# Shaping a minibinder against a CarD-like RNAP-interacting domain

A glutamate sits in the middle of a largely helical site on the target, a CarD-like/TRCF RNAP-interacting domain-containing protein. Its charged side chain lies beside a nonpolar patch of methionine and leucines. The binder is a helical miniprotein of 82 residues. Every structure described here is predicted, and every binding outcome is inferred from those predictions without any measurement.

Target sequence: MYKVNSKVMHALHGLGTIESIEEKDILGSVSTFAVVAFDKMQVMVNLNSRNSSIRNPITQEGVDGVMDHLRNCTPELPNNHNQRHKMILELIKSGDIEKTCLVVKGLTLLSQKRDLAARDAKALEQGMRLLSEELGNAVGSAPEHLLDTLTQTCLENEKELVSA

Starting binder: MEEERIERFARELAEAFLDRYEIRFREARKNPGKRVALLYRVEREIVEAFKAAFPGLSDERIEELAEEVVEVLRDEIDRRLR

Predicted complex (target, then binder):
């Protein structure tokens, strides 16, 4: 159950705060909407929708699991630029933090091999912001303080292989 | 006109930030986390510059302007880094 002043995660906009909960009669049906504030905008979210675009952010108890997933996941992003872009959009839009980890790790690994195309670079930035905002909320840290750790975690197994 | 002043300020801001930050972006080229952290910092400084120069603008308008400046900056940095 969402409450006013609760933190929520939006799949695309990141960490937000519920400012109000309103009932509206639309097309003869009453639905409950949350007005959610993000840095620069408000978004109305239908709470009765099965495909709600918000969820509760992870708690501190979930942080280690997310970091383990980021460390150990094996992203398989397509080599084709347009297919890769489509997959990245689907993974991020899912709102699933583990799927965002796949995007971040896959693009971080690609960035070590070559300079990223503009769309890939922007997607990596978006994924890093989403992860760092949610993880930062869970541990009480500013997002920018987590970005190096996220990068090093993505590279951890690759560095071990090269060192060996 | 105020729009012309805003546009001119935005162009001057993009050039100033490029000169100021190019070396740091070059040093962060292979470190996505450092690159994103620099972008957070740059974005905040650009927003503050617009607020200081044009205090009558709404937060939404300032965000639009700042996003445009950051995009120009990002494109030019990527061009210069090969």
């Amino acid at each position: 159950m969402y409450k006013v002043n609760s933190k929520v995660m939006h799949a695309l906009h990141g960490l937000g705060t519920i400012e109000s909960i309103e009932e509206k009669d639309i097309l003869g049906s009453v639905s409950t909407f949350a007005v959610v504030a993000f840095d620069k905008m408000q978004v109305m979210v239908n709470l009765n929708s099965r495909n709600s675009s918000i969820r509760n952010p992870i708690t501190q108890e979930g942080v280690d699991g997310v970091m383990d997933h980021l460390r150990n996941c094996t992203p398989e992003l397509p080599n084709n630029h347009n297919q890769r872009h489509k997959m990245i959009l689907e993974l991020i839009k899912s709102g699933d933090i583990e799927k965002t980890c796949l995007v971040v790790k896959g693009l971080t690994l690609l960035s070590q091999k070559r300079d990223l195309a503009a769309r890939d670079a922007k997607a990596l930035e978006q994924g890093m912001r989403l992860l760092s905002e949610e993880l930062g909320n869970a541990v009480g840290s500013a997002p920018e303080h987590l970005l190096d750790t996220l990068t090093q975690t993505c590279l951890e197994n690759e560095k071990e292989l090269v060192s060996a | 006109m105020e729009e012309e002043r805003i546009e001119r300020f935005a162009r001057e801001l993009a050039e100033a930030f490029l000169d100021r930050y190019e070396i740091r972006f070059r040093e962060a080229r292979k470190n996505p986390g450092k690159r994103v952290a620099l972008l957070y910092r740059v974005e905040r400084e650009i927003v503050e510059a617009f607020k200081a120069a044009f205090p009558g603008l709404s937060d939404e308008r300032i965000e639009e302007l700042a996003e445009e400046v950051v995009e120009v900056l990002r494109d030019e940095i990527d061009r210069r880094l090969r």

That glutamate is target E125. Binder helix 2 runs past it, presenting P32, G33, V36, L39, Y40, E43 and R44. The preceding loop reaches target Q112, while helix 3 supplies mostly charged contacts. Mutations always refer to the binder, and each variant is built on and compared with the current lead, the best design so far. The starting binder is the first lead.

## The face of helix 2

Relative to the current lead, G33N + Y40H + R44T + E63L is predicted to bind far worse. In the lead, the G33 backbone hydrogen-bonds to target T151, Y40 rests against target R129 and L147, R44 forms a salt bridge with target E144, and E63 touches target K40. The variant cannot be placed reliably on the target, so its contacts are unknown and no single mutation can be blamed.

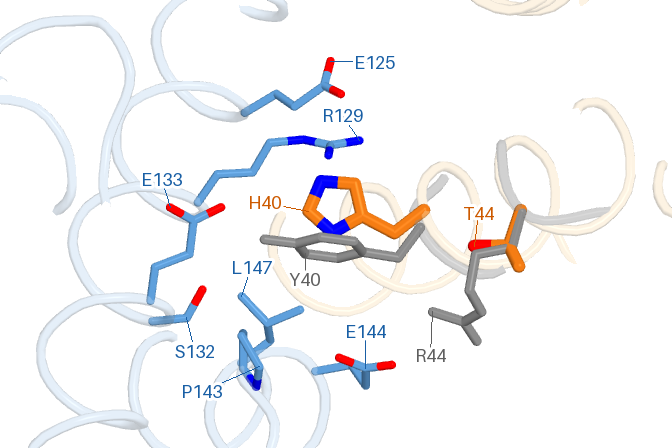
Y40H + R44T is overlaid on the earlier pose near target R129, E144 and L147, with old side chains gray, new ones orange and target residues blue. These views use one predicted model apiece and draw its polar contacts as dashes; the description keeps to bonds found in a majority of the models.

With G33V, the predicted affinity for the target falls sharply. Glycine has no side chain, which presumably lets the binder backbone come close enough to hydrogen-bond to target T151. Valine adds a branched group right beside that backbone, and no dependable binding mode remains. This mutation is enough on its own to cause the loss, probably through crowding.

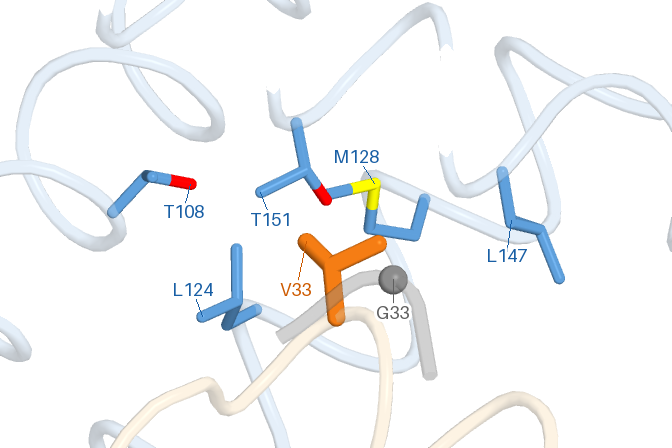
G33V is overlaid on the earlier pose among target L124, M128, L147 and T151.

Carrying R29Q + V36A + R74Y + L81V, the binder forms a modelled interaction far weaker than that of the current lead. Binder V36 normally nestles among target E125, M128 and L147, and R74 pairs with target E125, whereas R29 and L81 only graze target D115. Alanine could leave a cavity and tyrosine removes a charge, but the variant's placement is too uncertain to confirm either explanation.

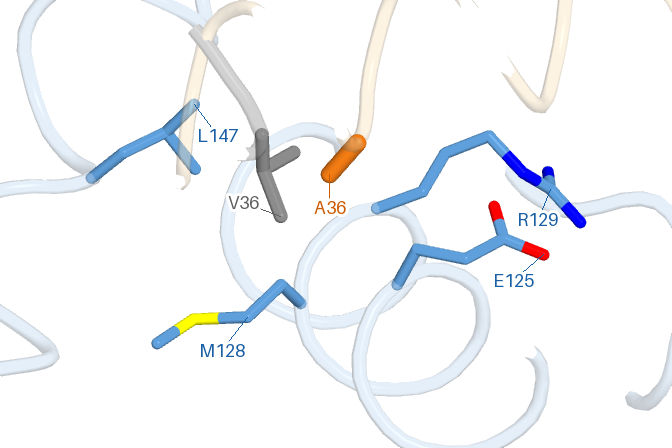
V36A is shown with target E125, M128, R129 and L147.

## The loop and helix 3

Relative to the current lead, K30R + E63D is predicted to bind better. Binder K30 contacts target Q112 only through its backbone. R30 keeps that hydrogen bond, adds one to the backbone of target S111, lies against target Q112 and R114, and forms a salt bridge with target D115. Arginine's flat guanidinium group can donate hydrogen bonds in several directions, which suits this polar edge.

Binder D63 touches target K40 as E63 did, and binder Y40 gains contact with target E144. The contacts point toward R30, although the mutations are not tested separately. Both are carried forward in the new lead.

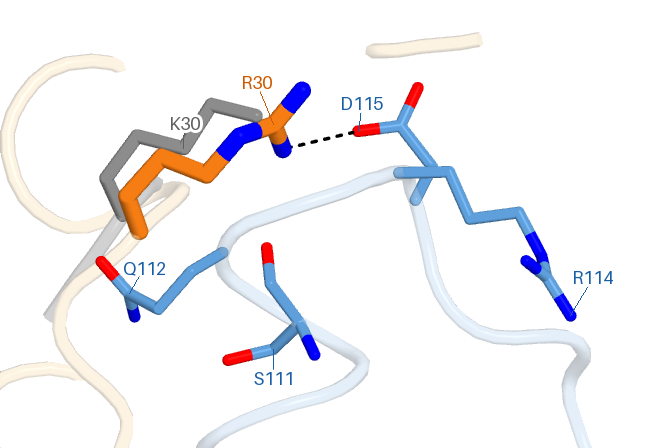
K30R is shown with target S111, Q112, R114 and D115.

With R30L + L81A, the computed affinity falls. L30 retains the backbone hydrogen bond to target Q112 but loses the other contacts that arginine makes, while A81, like L81, merely brushes target D115. A nonpolar side chain cannot replace a salt bridge or a hydrogen bond, so position 30 is the likelier source of the decline.

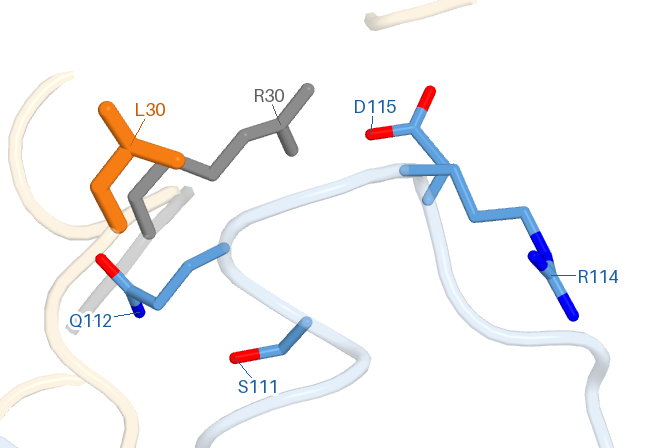
R30L appears beside target S111, Q112, R114 and D115.

Carrying D63K, the binder forms a predicted interaction that roughly matches that of the current lead. This helix 3 residue leaves target K40 for target D39, making a salt bridge to its side chain and a hydrogen bond to its backbone. Binder E43 also loses a close approach to the like-charged target E125. These changes look helpful, but surface charge pairs often gain little over contact with water, which may explain the tie. The lead keeps D63.

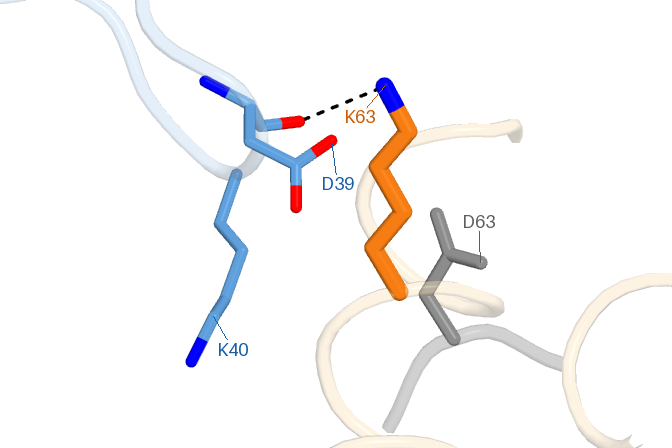
D63K is shown with target D39 and K40.

## The central patch and its borders

Relative to the current lead, N31D + V36I + D63N + R74H is expected to bind far worse, and it has no trustworthy bound position. In the lead, N31 skims target D148, T151 and Q152, and D63 touches target K40. The other mutations are more central: isoleucine may overfill the space V36 occupies beside target M128 and L147, and histidine, short and mostly neutral, is unlikely to preserve the R74 salt bridge to target E125. Their effects cannot be separated.

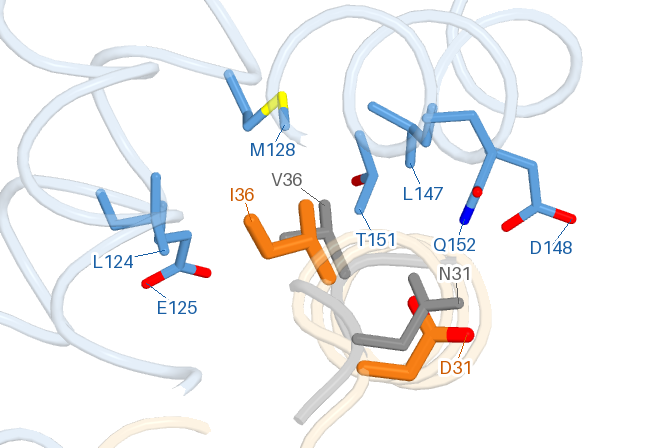
V36I + N31D is shown with target E125, M128, L147, D148 and T151.

With L39K, the modelled affinity drops. Binder L39 leans on target E125, and K39 keeps that contact while adding a salt bridge to the same residue. The contacts alone therefore do not explain the result. One possibility is that stripping water from the lysine costs more than the new pairing returns, especially as binder R74 already partners this glutamate.

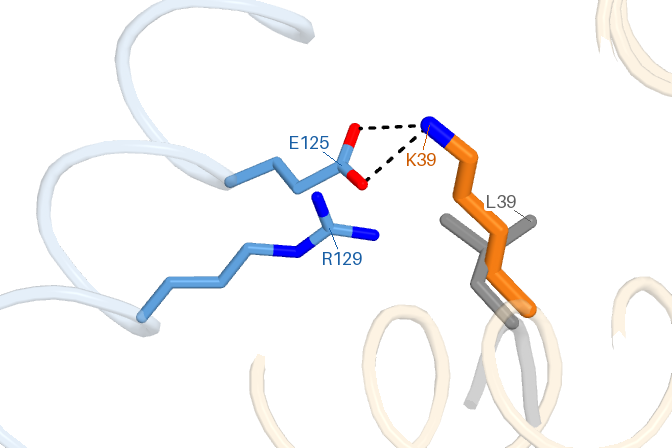
L39K appears beside target E125 and R129.

Carrying R30K + P32L, the binder is predicted to interact far more weakly than the current lead does, and its placement becomes uncertain. R30K gives up the arginine that engages target S111 through D115, and P32L replaces a compact ring seated against target T108 and L124. Because the starting binder docks with K30, suspicion falls on P32L, though it is not isolated. Proline fits well at the start of a helix and may set the local backbone shape.

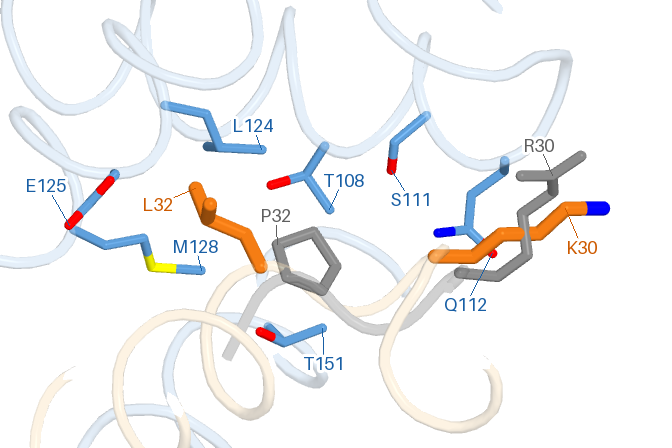
P32L + R30K is overlaid on the earlier pose near target T108, S111, Q112 and L124.

Relative to the current lead, N31A is predicted to bind about the same. Binder N31 makes only glancing contact with target D148, T151 and Q152, and A31 makes no lasting contact. The amide appears to contribute little, and the lead stays unchanged.

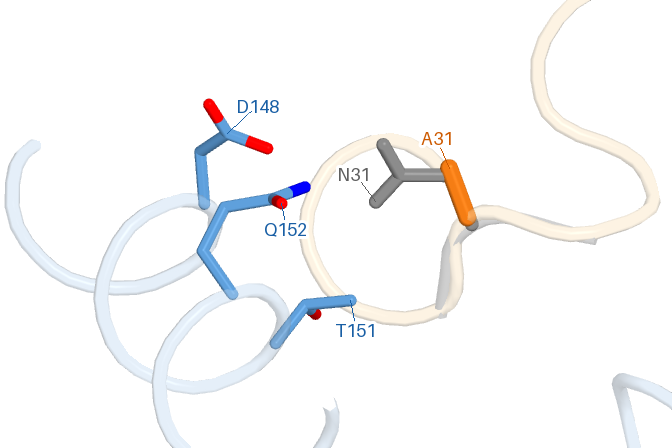
N31A is shown with target D148, T151 and Q152.

## The surface around target R129 and E144

With R30K + L39F + Y40N + R74E, the expected affinity falls steeply, and no reliable complex emerges. Besides losing the loop arginine, the binder puts a bulky ring where L39 meets target E125 and a small polar group where Y40 covers target R129, E144 and L147. R74E also turns a partner of target E125 into a like charge. Any of these could contribute.

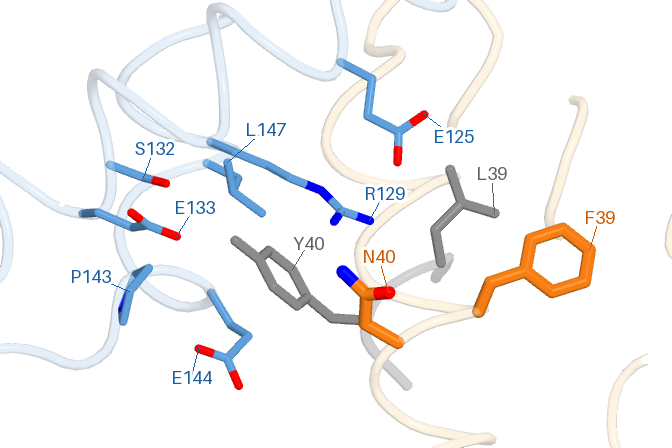
Y40N + L39F is overlaid on the earlier pose near target E125, R129, E144 and L147.

Carrying L39A + E43D, the binder forms a much weaker computed interaction than the current lead. Both mutations shorten helix 2 side chains. Alanine probably loses the contact L39 makes with target E125, and aspartate, although still negative, may not reach target R129 as E43 does. These remain inferences, since the variant's bound geometry is unresolved.

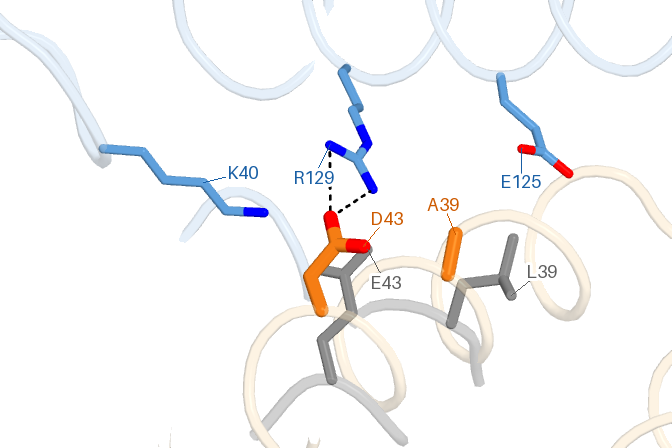
E43D + L39A is shown with target K40, E125 and R129.

Relative to the current lead, R30E + P32T + Y40Q + D63R is predicted to bind far worse, with no credible docking arrangement. Glutamate at position 30 would repel target D115, which the arginine attracts. The variant also loses the proline against target T108 and L124 and the ring against target L147, and it places a positive charge near target K40. The loss cannot be assigned among them.

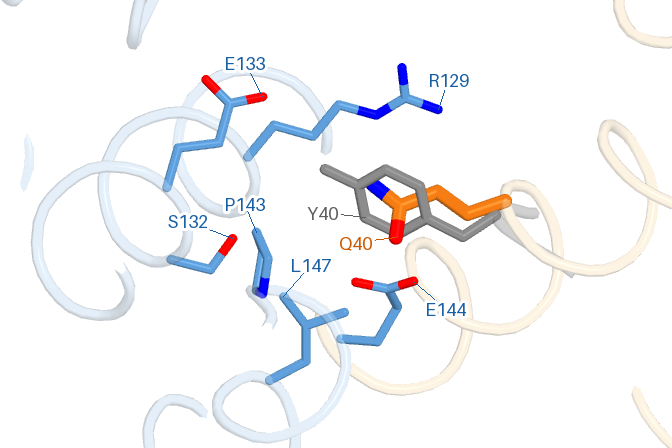
Y40Q is overlaid on the earlier pose near target R129, E144 and L147.

With Y40M, the predicted affinity rises. M40 lies against target R129, E144 and L147, just as Y40 does, so the identity of the partners does not explain the gain. Flexible, nonpolar methionine may fit the leucine and the carbon stems of the charged residues more closely than a rigid ring can. This variant becomes the current lead.

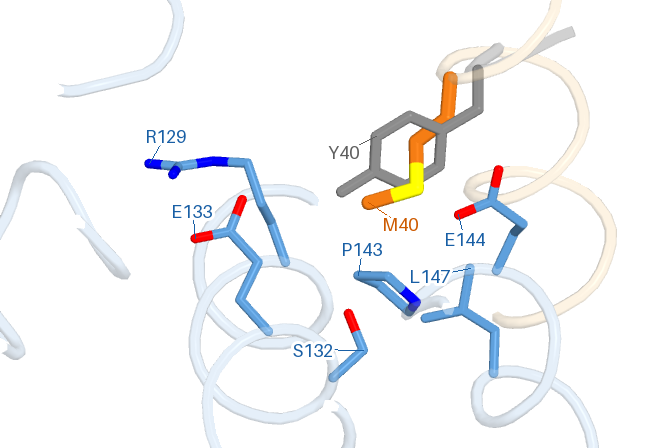
Y40M is shown with target R129, S132, P143, E144 and L147.

Carrying N31D + A37R + E60H + D63K, the binder forms a stronger modelled interaction than the current lead. Whereas A37 scarcely reaches target L147, R37 extends along target E144 and forms a salt bridge with target D148. K63 trades target K40 for a salt bridge with target D39, and position 60 has no steady contact before or after. D31 sits near the like-charged target D148, a possible cost. The hydrogen bond from binder R30 to target S111, which varies between models, reappears.

Since D63K alone made little difference earlier, A37R is a plausible contributor, but no variant isolates it. All four mutations pass into the new lead.

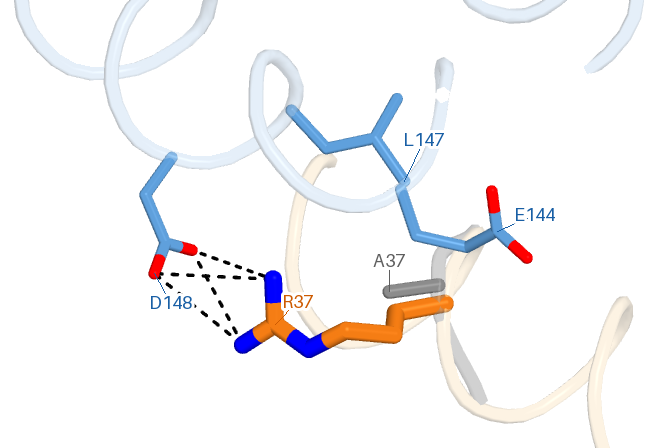
A37R is shown with target E144, L147 and D148.

## The junction of the loop and helix 2

Relative to the current lead, R29K + R30D + G33I + V36I is expected to bind far worse, and it cannot be positioned with confidence. In this lead both R29 and R30 pair with target D115, which D30 would tend to repel. The isoleucines add bulk where G33 approaches target T151 and V36 meets target M128. The result agrees with G33V, although the other mutations may share responsibility.

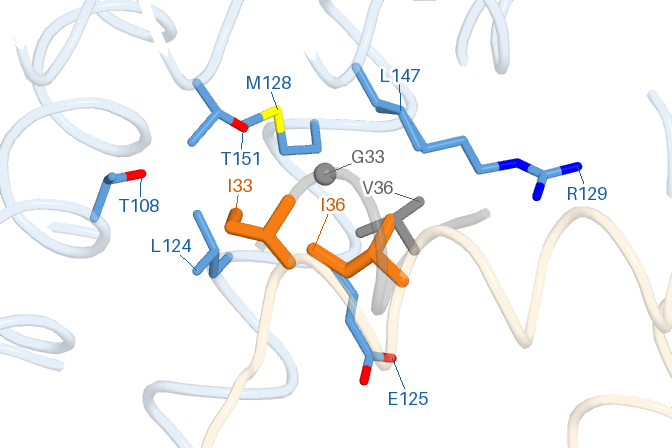
V36I + G33I is shown with target L124, E125, M128, L147 and T151.

With R29L + P32R + R74H + L81N, the computed affinity falls greatly, leaving no well-defined complex. The mutations remove arginines that pair with target D115 and E125 and put a long, charged side chain where P32 meets target T108 and L124. Binder L81 has only a faint contact with target D115 to lose. Lost salt bridges and poor fit are both reasonable explanations, and the lead is retained.

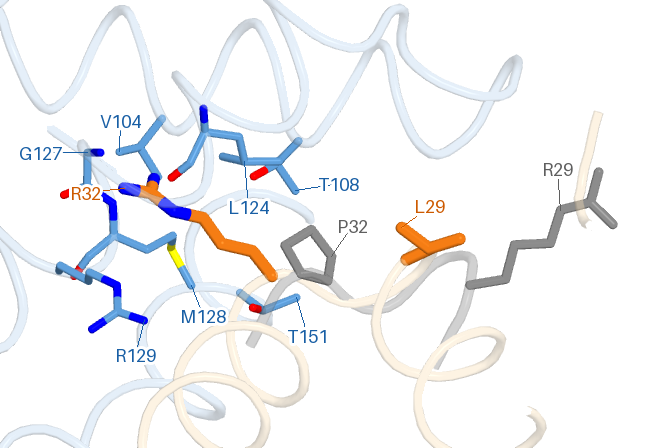
P32R + R29L is overlaid on the earlier pose, with target T108, L124, M128 and T151 drawn.

## The whole interface

The best design carries K30R + N31D + A37R + Y40M + E60H + E63K relative to the start, with position 63 having passed through aspartate. It is predicted to bind far better than the starting binder, and its interface is modelled with confidence.

Final binder: MEEERIERFARELAEAFLDRYEIRFREARRDPGKRVRLLMRVEREIVEAFKAAFPGLSDHRIKELAEEVVEVLRDEIDRRLR

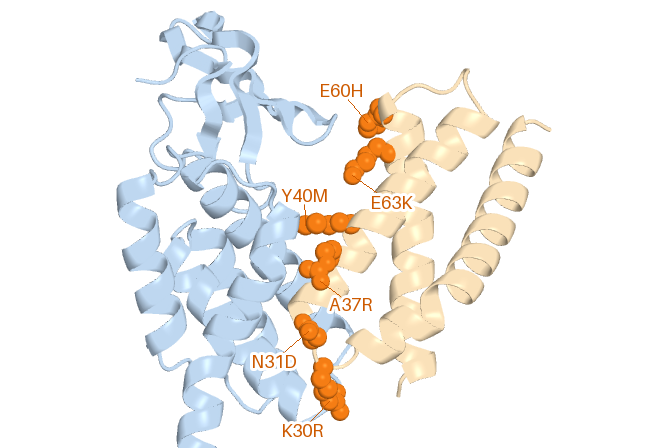
The final complex is shown with the target pale blue, the binder pale orange and the side chains that differ from the start as orange spheres.

The predictions favor a closely fitted, nonpolar center on binder helix 2: proline at 32 against target T108 and L124, glycine at 33 beside target T151, valine at 36 against target M128 and L147, leucine at 39 over target E125, and methionine at 40 among target R129, E144 and L147. Single mutations support the choices at 33, 39 and 40, while those at 32 and 36 rest on combined changes.

Around that center, they favor long side chains of complementary charge. Binder R29 and R30 meet target D115, R37 meets target D148, E43 meets target R129, and R74 meets target E125. Binder E71 pairs with target K122 but is never varied, and positions 31 and 63 appear tolerant.

The models argue most directly against bulk at binder position 33 and lysine at 39, even though that lysine makes a salt bridge. More tentatively, they discourage replacing P32, resizing V36, shortening L39 and E43 together, or giving up the arginines at 30 and 74.